Interviewer: The target is a bacterial helix-turn-helix transcriptional regulator of the ArsR family: MDFDKTKNYAREAEILKALGHPVRLKIVAGLLSETCNVKKIWECLELPQATVSQHLALLKSKGIIEGHRTGVEVFYTVISDDARRIVQAVFQLSNPL

The starting antibody Fv, numbered sequentially along its heavy (HC) and light (LC) chains, is: VH: QVQLVQSGAEVKKPGSSVKVSCKASGYSFIVASYHWVRQAPGQGLEWMGWILPLFDKAQYNEKFKGRVTITADKSTSTAYMELSSLRSEDTAVYYCARSFMDEIYWGQGTTVTVSS VL: DIQMTQSPSSLSASVGDRVTITCKASQNIIRYLAWYQQKPGKAPKSLISSASTLQSGVPSRFSGSGSGTDFTLTISSLQPEDFATYFCQQRLDPPYTFGQGTKVEIK

The two are predicted to dock like this:
């Protein structure tokens, strides 16, 4: 791996910081399976909707997820490739091949 | 490198149950969703349900109304689908599929034949 | 439930032809659509996810486009190994329904 002296690591650090919370990590993992909307995410996590909404807002503000409205519901997708890779790596450490 | 290996073909009588296994390798088991899809002879594909082992959560197509149960064994990296009260119209190939990070991998399929 | 309608139900084409298959959703599914290829006696194989994302190991002659309710799978230059049945699936809201399939036959 070549080290680029001009590289700014602030973006990478912000993503790691945003994912460095158990609830947010679970949210992103759940979305990557493409099986949850907002309703399903708080049901899956067994947490109050307001708590989940707070974490979704943070993830959205960091560019990790985006929301899509269809009628009265909002569906979220992961849009950060770095976040996708980090989540995959984290759970592979817990279950090595 | 992801592989899904399903259990072998089954012949069942109406009213009985069948349990199909799907063993995953090559990736962390718990973070992916595992979907069950069936295909009757000469027909299209029909989604039956999913499980996400990370959350210990499953969801089912209401068409099967309590006849289907999807489970996972984390220690063996194996998903299971059980269909009860079998009818002749349940004769189909049953597939498992793994979904994670915008990638979907399919098992080889398990033929279930329901005949009297 | 979201209904998925494919067109055409079957087609015949020659090697080298451009082939286009369409899939229409009964309601807005954004870009939550996958395309699969299935050969006789085999499991489906994933081609496209999220409407346009090519799956690993899938030849670049396959492409997907569309959003909302109207989606297209294109094979830019049909090869002998491409005769198969093609299915779309919406992945927005369960039940995650499939189109009825499009059979592609090579002359």
């Amino acid at each position: 791996m070549d080290f680029d002296k001009t590289k700014n690591y602030a973006r990478e650090a912000e993503i790691l910081k945003a994912l460095g919370h158990p609830v947010r990590l679970k949210i992103v993992a759940g979305l990557l399976s493409e099986t949850c909307n907002v309703k399903k995410i708080w049901e899956c996590l067994e947490l109050p909707q307001a708590t989940v909404s707070q974490h979704l807002a943070l993830l959205k503000s960091k560019g990790i997820i985006e929301g899509h409205r269809t009628g009265v519901e909002v569906f979220y997708t992961v849009i950060s490739d770095d976040a996708r890779r980090i989540v995959q790596a984290v759970f592979q450490l817990s279950n090595p091949l | 490198q992801v592989q899904l290996v399903q259990s072998g073909a089954e012949v069942k009588k109406p009213g009985s149950s069948v349990k199909v296994s799907c063993k995953a390798s090559g990736y962390s088991f718990i973070v992916a969703s595992y979907h069950w899809v069936r295909q009757a002879p000469g027909q299209g594909l029909e989604w039956m349900g999913w499980i996400l082992p990370l959350f210990d959560k499953a969801q089912y197509n209401e068409k099967f109304k309590g006849r289907v149960t999807i489970t996972a064994d984390k220690s063996t990296s194996t998903a299971y689908m059980e269909l009860s009260s079998l009818r002749s119209e349940d004769t189909a190939v049953y597939y498992c599929a793994r979904s994670f990070m915008d990638e979907i991998y399919w098992g080889q399929g398990t033929t279930v034949t329901v005949s009297s | 439930d979201i209904q998925m309608t494919q067109s055409p139900s079957s087609l015949s084409a020659s090697v080298g032809d451009r082939v286009t298959i369409t899939c229409k959703a009964s309601q807005n599914i954004i870009r939550y659509l996958a395309w699969y290829q299935q050969k006789p006696g085999k499991a489906p194989k994933s081609l496209i996810s999220s409407a346009s994302t090519l799956q690993s190991g899938v030849p670049s002659r396959f492409s997907g486009s569309g959003s909302g309710t109207d989606f297209t799978l294109t094979i830019s230059s049909l090869q002998p190994e491409d005769f198969a049945t093609y299915f779309c699936q919406q992945r927005l809201d369960p039940p995650y329904t499939f189109g009825q399939g499009t059979k592609v036959e090579i002359k």

Designer: Every structure and outcome here comes from computational prediction, with nothing measured in an assay.

Interviewer: The first trial puts glutamine in place of HC Ser33, in CDR-H1. What happens?

Designer: The serine hydrogen-bonds to the backbone of target Ser33. Glutamine makes a far poorer predicted binder, with no reliable placement on the target. The longer side chain probably lacks room.

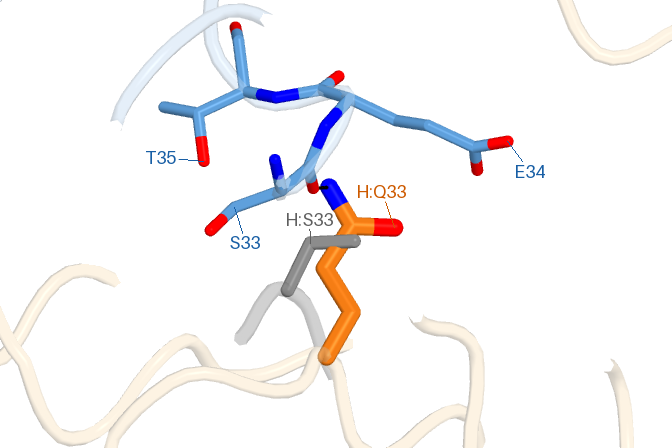
Glutamine in place of HC Ser33 near target Ser33, Glu34 and Thr35, with the old side chain gray, the new orange and the target blue. In every panel, a dashed line is a polar contact in that particular model; the description keeps to bonds found in a majority of the models.

Interviewer: What about tryptophan in place of both HC Ser33 and HC Phe100, with isoleucine in place of LC Leu92?

Designer: Besides the serine's bond, this involves Phe100's contacts with target Leu32 and Gln88, and Leu92's with target Phe75. The variant comes out far behind in the prediction. Its docking is uncertain; crowding at HC 33 is plausible, but any of the three could contribute.

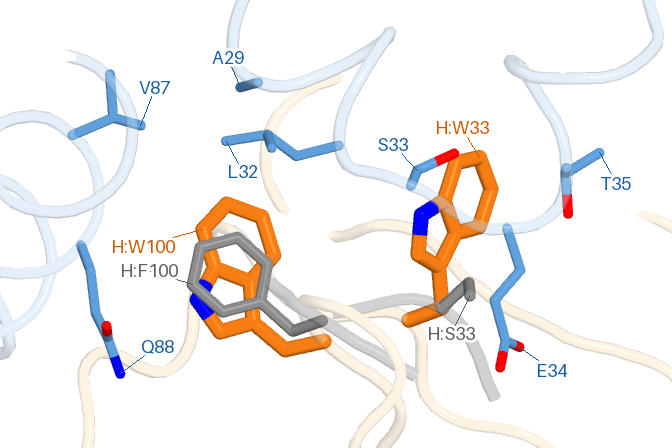
Tryptophans in place of HC Ser33 and Phe100, near target Leu32, Ser33 and Gln88.

Interviewer: And aspartate in place of HC Phe55, with arginine in place of both HC Ser99 and LC Tyr96?

Designer: Phe55 lies against target Lys26, Gly30 and Leu45. Ser99 grazes target Ser33, and Tyr96 brushes target Glu34 and Thr35. Predicted binding is about unchanged. Aspartate gives up the packing, while HC Arg99 forms a salt bridge with target Glu34, and LC Arg96 hydrogen-bonds to that residue's backbone and target Asn37. Polar gains may offset the hydrophobic loss.

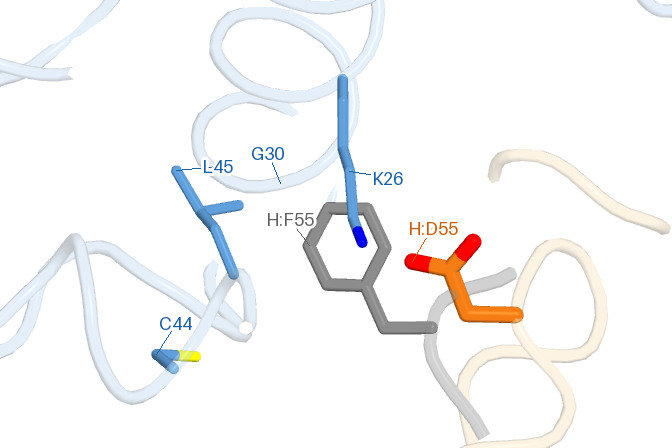
Aspartate in place of HC Phe55, near target Lys26, Gly30 and Leu45.

Interviewer: How does phenylalanine fare in place of LC Asp93?

Designer: This CDR-L3 aspartate has no consistent target partner. The mutation is predicted to impair binding and leaves the docking unresolved. The contacts don't explain why.

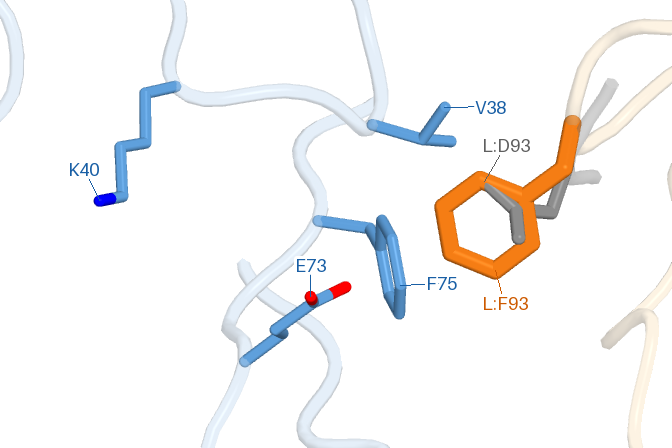
Phenylalanine in place of LC Asp93, near target Val38, Lys40 and Phe75.

Interviewer: And arginine in place of HC Ser33?

Designer: Again the serine bonded to the target backbone is replaced. Arginine is expected to reduce affinity sharply. No dependable complex emerges, which fits a site too tight for long side chains.

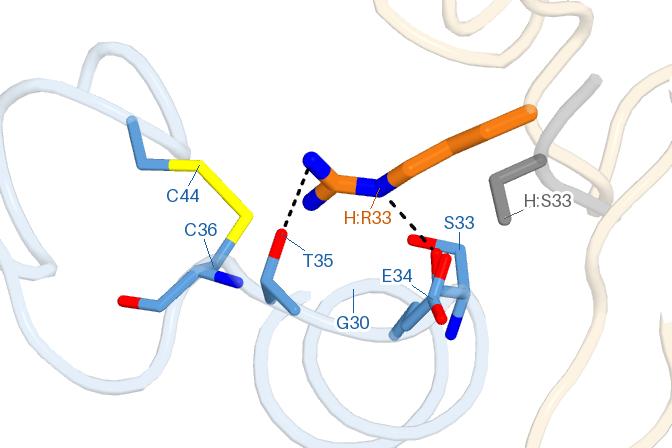
Arginine in place of HC Ser33, near target Ser33, Glu34 and Thr35.

Interviewer: What about alanine in place of HC Ser33?

Designer: That removes the hydroxyl bonded to target Ser33, and the prediction stays about level with the parent. Alanine rests against target Thr35, suggesting that small size matters more than the hydrogen bond.

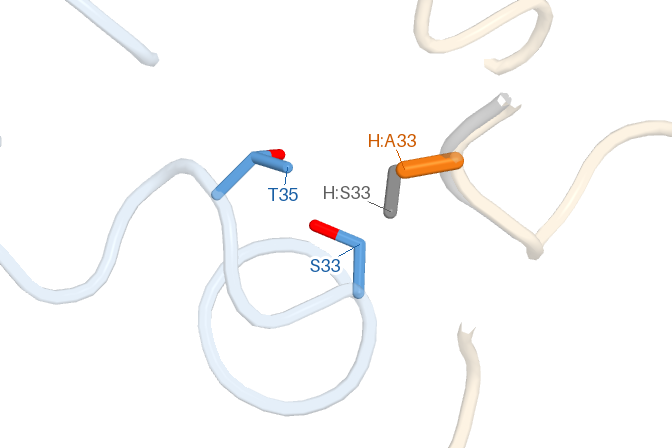
Alanine in place of HC Ser33, near target Ser33 and Thr35.

Interviewer: In CDR-H3, what does leucine do in place of HC Met101?

Designer: Methionine touches target Leu32, Arg84 and Gln88, and its backbone hydrogen-bonds to that of Leu32. Expected affinity hardly moves. Leucine keeps all these contacts, so a similar hydrophobic side chain seems sufficient.

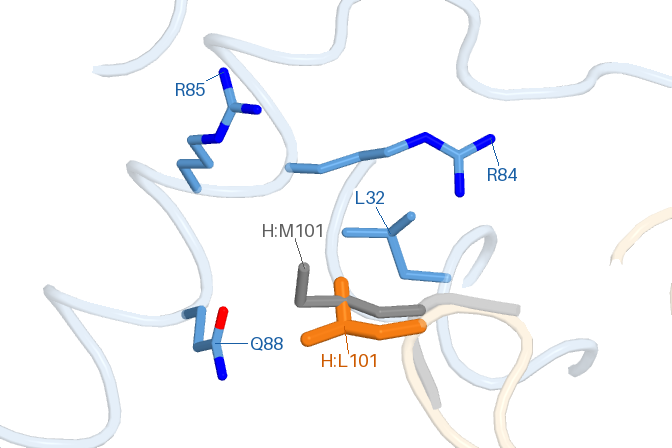
Leucine in place of HC Met101, near target Leu32, Arg84 and Gln88.

Interviewer: And arginine in place of HC Leu54, in CDR-H2?

Designer: Leucine sits against target Phe91. The variant roughly ties with the parent in the prediction. Arginine finds no lasting partner and the antibody shifts, bringing HC Ser33 and Trp50 to target Glu34. The rearranged contacts may compensate.

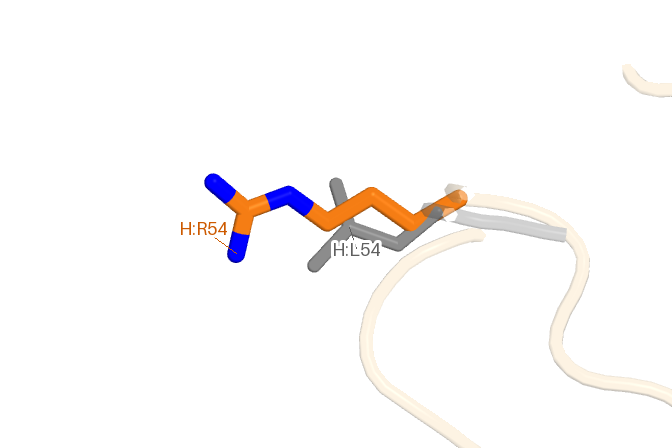
Arginine in place of HC Leu54, with the parent laid onto the new pose.

Interviewer: Suppose leucine goes in place of HC Met101, with asparagine in place of both HC Asp102 and LC Asp93?

Designer: Met101 has the contacts just described, Asp102 sits near the like-charged target Glu34, and Asp93 lacks a regular partner. Predicted binding is much the same. Leucine preserves the contacts, HC Asn102 removes the like-charge pairing, and LC Asn93 meets target Phe75. Why this brings no gain is unclear.

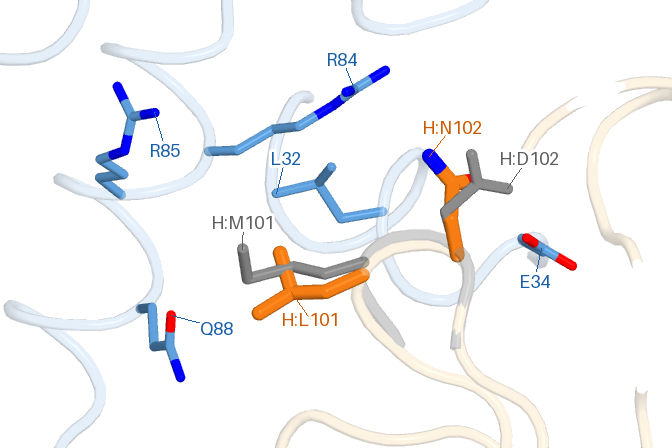
Leucine and asparagine in place of HC Met101 and Asp102, near target Leu32, Glu34 and Arg84.

Interviewer: What about tryptophan in place of HC Leu54, threonine in place of LC Ile30 and serine in place of LC Leu92?

Designer: Leu54 contacts target Phe91, Ile30 meets target His68 and Thr70, and Leu92 touches target Phe75. This is a much poorer predicted binder, without a trustworthy pose. Added HC bulk or lost LC hydrophobic packing could be responsible.

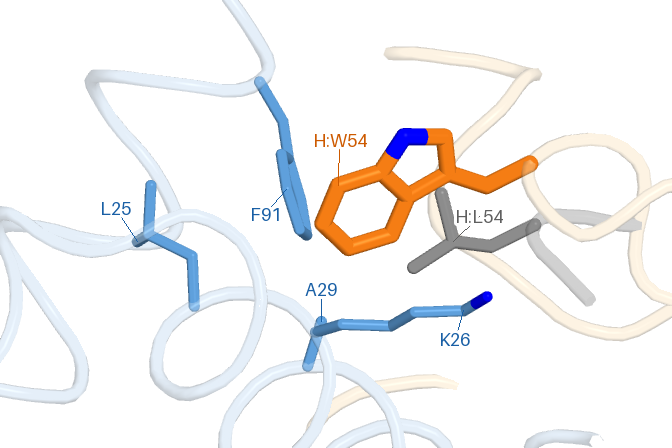
Tryptophan in place of HC Leu54, near target Lys26, Ala29 and Phe91.

Interviewer: And phenylalanine in place of LC Tyr32, in CDR-L1?

Designer: Tyrosine leans on target Thr77. The mutation is predicted to improve binding, and this variant becomes the parent. The ring keeps its contact, while HC Tyr27 gains target Gln92 and HC Phe100 loses target Gln88. Perhaps the hydroxyl is costly to bury, though the contacts don't establish that.

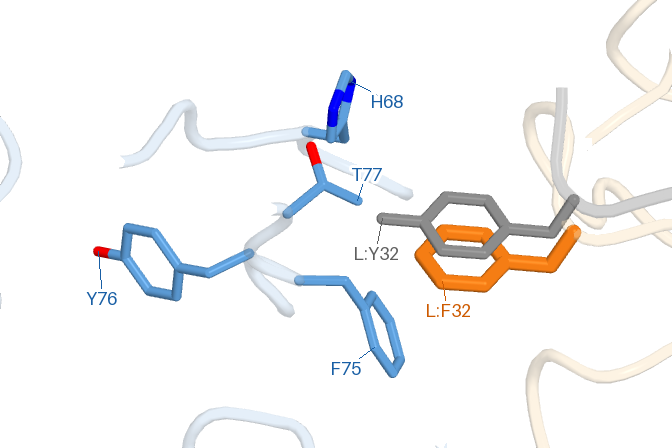
Phenylalanine in place of LC Tyr32, near target Phe75 and Thr77.

Interviewer: What follows from tyrosine in place of HC Met101, glutamate in place of HC Asp102 and arginine in place of LC Leu92?

Designer: Met101 contacts target Leu32, Arg84 and Gln88; Asp102 bonds through its backbone to target Glu34, with their charges close; Leu92 meets target Phe75. The combination comes out ahead in the prediction and is carried forward. Both HC backbone bonds persist, tyrosine reaches target Val78, and arginine keeps the Phe75 contact, though LC Arg91 loses its salt bridge to target Glu34. New packing and eased repulsion at HC 102 may help, but no single mutation can be credited.

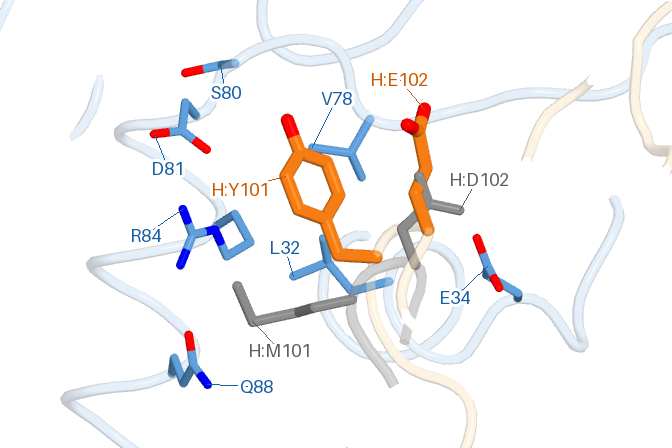
Tyrosine and glutamate in place of HC Met101 and Asp102, near target Leu32, Glu34, Val78 and Arg84.

Interviewer: How about tyrosine in place of HC Trp50?

Designer: This CDR-H2 tryptophan lies against target Thr35. Expected affinity is essentially unchanged. Tyrosine contacts target Glu34 instead, and hydrogen bonds around that glutamate reshuffle, apparently an even trade.

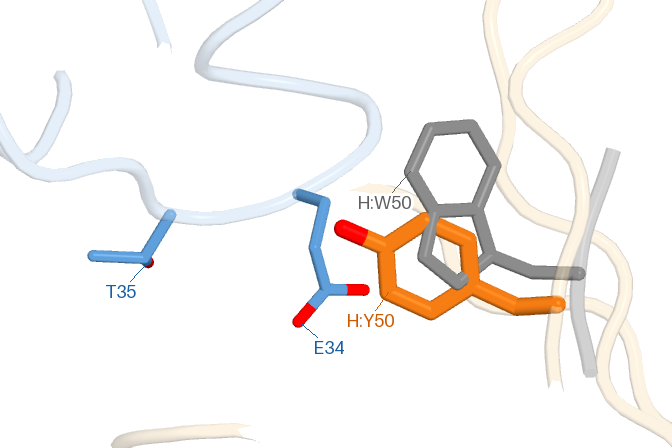
Tyrosine in place of HC Trp50, near target Glu34 and Thr35.

Interviewer: And tyrosine in place of HC Trp50 together with aspartate in place of HC Ser28 and tryptophan in place of LC Tyr96?

Designer: Trp50 contacts target Thr35, Ser28 now only skims target Phe91, Gln92 and Asn95, and Tyr96 grazes target Glu34 and Thr35. The set is expected to enhance affinity and joins the parent. HC Asp28 hydrogen-bonds to target Gln88, both new rings meet target Thr35, and LC Phe32 and Arg91 engage target Asn37. Since HC Tyr50 alone is neutral, the gain probably needs one or both of its companions.

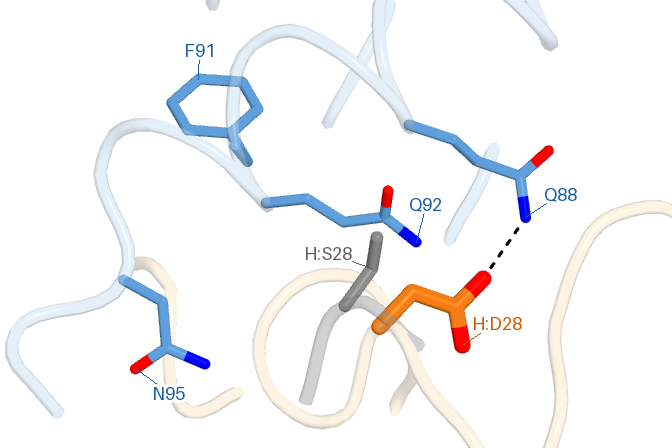
Aspartate in place of HC Ser28, near target Gln88, Phe91 and Gln92.

Interviewer: What about isoleucine in place of HC Val31, tyrosine in place of HC Phe100 and lysine in place of HC Tyr101?

Designer: Val31 touches target Phe91. Both rings contact target Leu32 and Arg84, with Phe100 also reaching target Gln88 and Tyr101 target Val78. The variant is a poorer predicted binder. Isoleucine adds target Gln88, but HC Tyr100 retains only Leu32, and lysine trades packing against Val78 for a bond to its backbone. Thinner CDR-H3 packing is a possible cause.

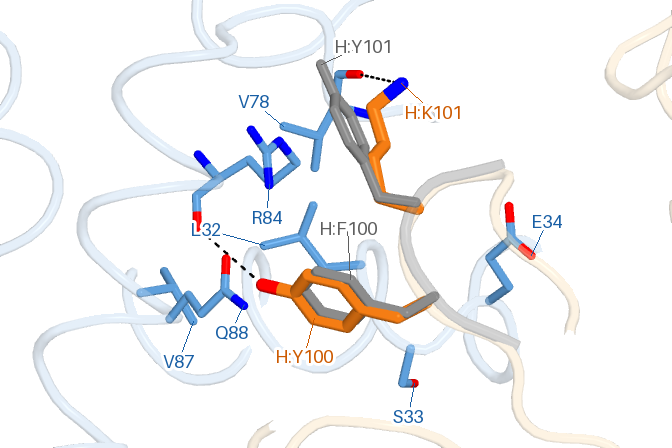
Tyrosine and lysine in place of HC Phe100 and Tyr101, near target Leu32, Val78, Arg84 and Gln88.

Interviewer: And asparagine in place of HC Leu54, tyrosine in place of HC Phe55 and histidine in place of LC Arg91?

Designer: Leu54 meets target Phe91, and Phe55 covers target Lys26, Gly30 and Leu45. In this parent, Arg91 again pairs with target Glu34, and its backbone bonds to target Asn37. The mutations are predicted to impair binding severely, leaving no credible docking. Disturbing hydrophobic packing and a salt bridge together may be too costly.

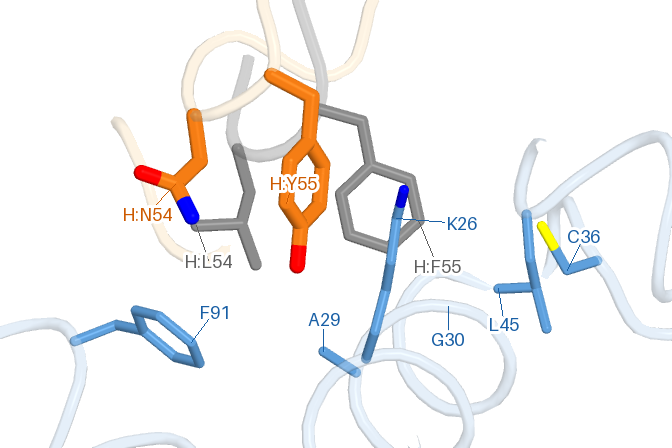
Asparagine and tyrosine in place of HC Leu54 and Phe55, laid onto the parent's pose near target Lys26, Leu45 and Phe91.

Interviewer: Which design is best overall?

Designer: The one with HC Asp28, Tyr50, Tyr101 and Glu102, plus LC Phe32, Arg92 and Trp96. It is a far better predicted binder than the start, with a confidently modelled interface: VH: QVQLVQSGAEVKKPGSSVKVSCKASGYDFIVASYHWVRQAPGQGLEWMGYILPLFDKAQYNEKFKGRVTITADKSTSTAYMELSSLRSEDTAVYYCARSFYEEIYWGQGTTVTVSS VL: DIQMTQSPSSLSASVGDRVTITCKASQNIIRFLAWYQQKPGKAPKSLISSASTLQSGVPSRFSGSGSGTDFTLTISSLQPEDFATYFCQQRRDPPWTFGQGTKVEIK

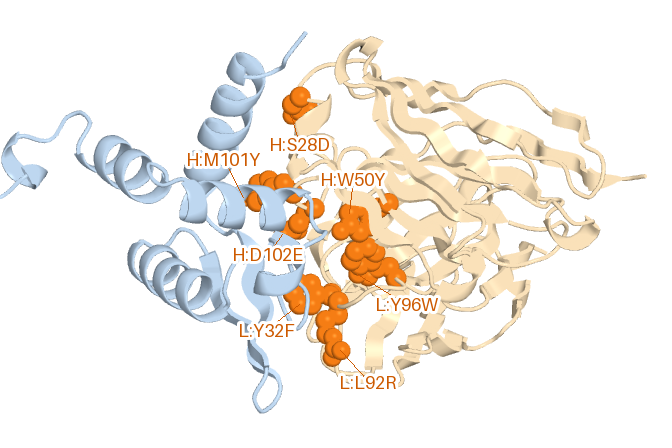
The final complex, with the target pale blue, the binder pale orange and side chains that differ from the start as orange spheres.

Interviewer: So what does this target want from a binder?

Designer: The predictions favor aromatics at HC 100 and 101 against target Leu32 and Arg84, and rings at HC 50 and LC 96 around target Thr35. They also favor a hydrogen-bond partner for target Gln88 at HC 28, and keeping LC Arg91 by target Glu34. Those preferences rest on combined mutations, whereas phenylalanine at LC 32, beside target Thr77, helps alone.

Hydrophobic side chains at HC 54, HC 55 and LC 30 supply the surrounding packing. Each HC position tolerates a charged replacement in one setting, but changing several packing residues together is risky. Above all, the predictions favor keeping HC 33 small, as serine or alanine, and they also argue against phenylalanine at LC 93.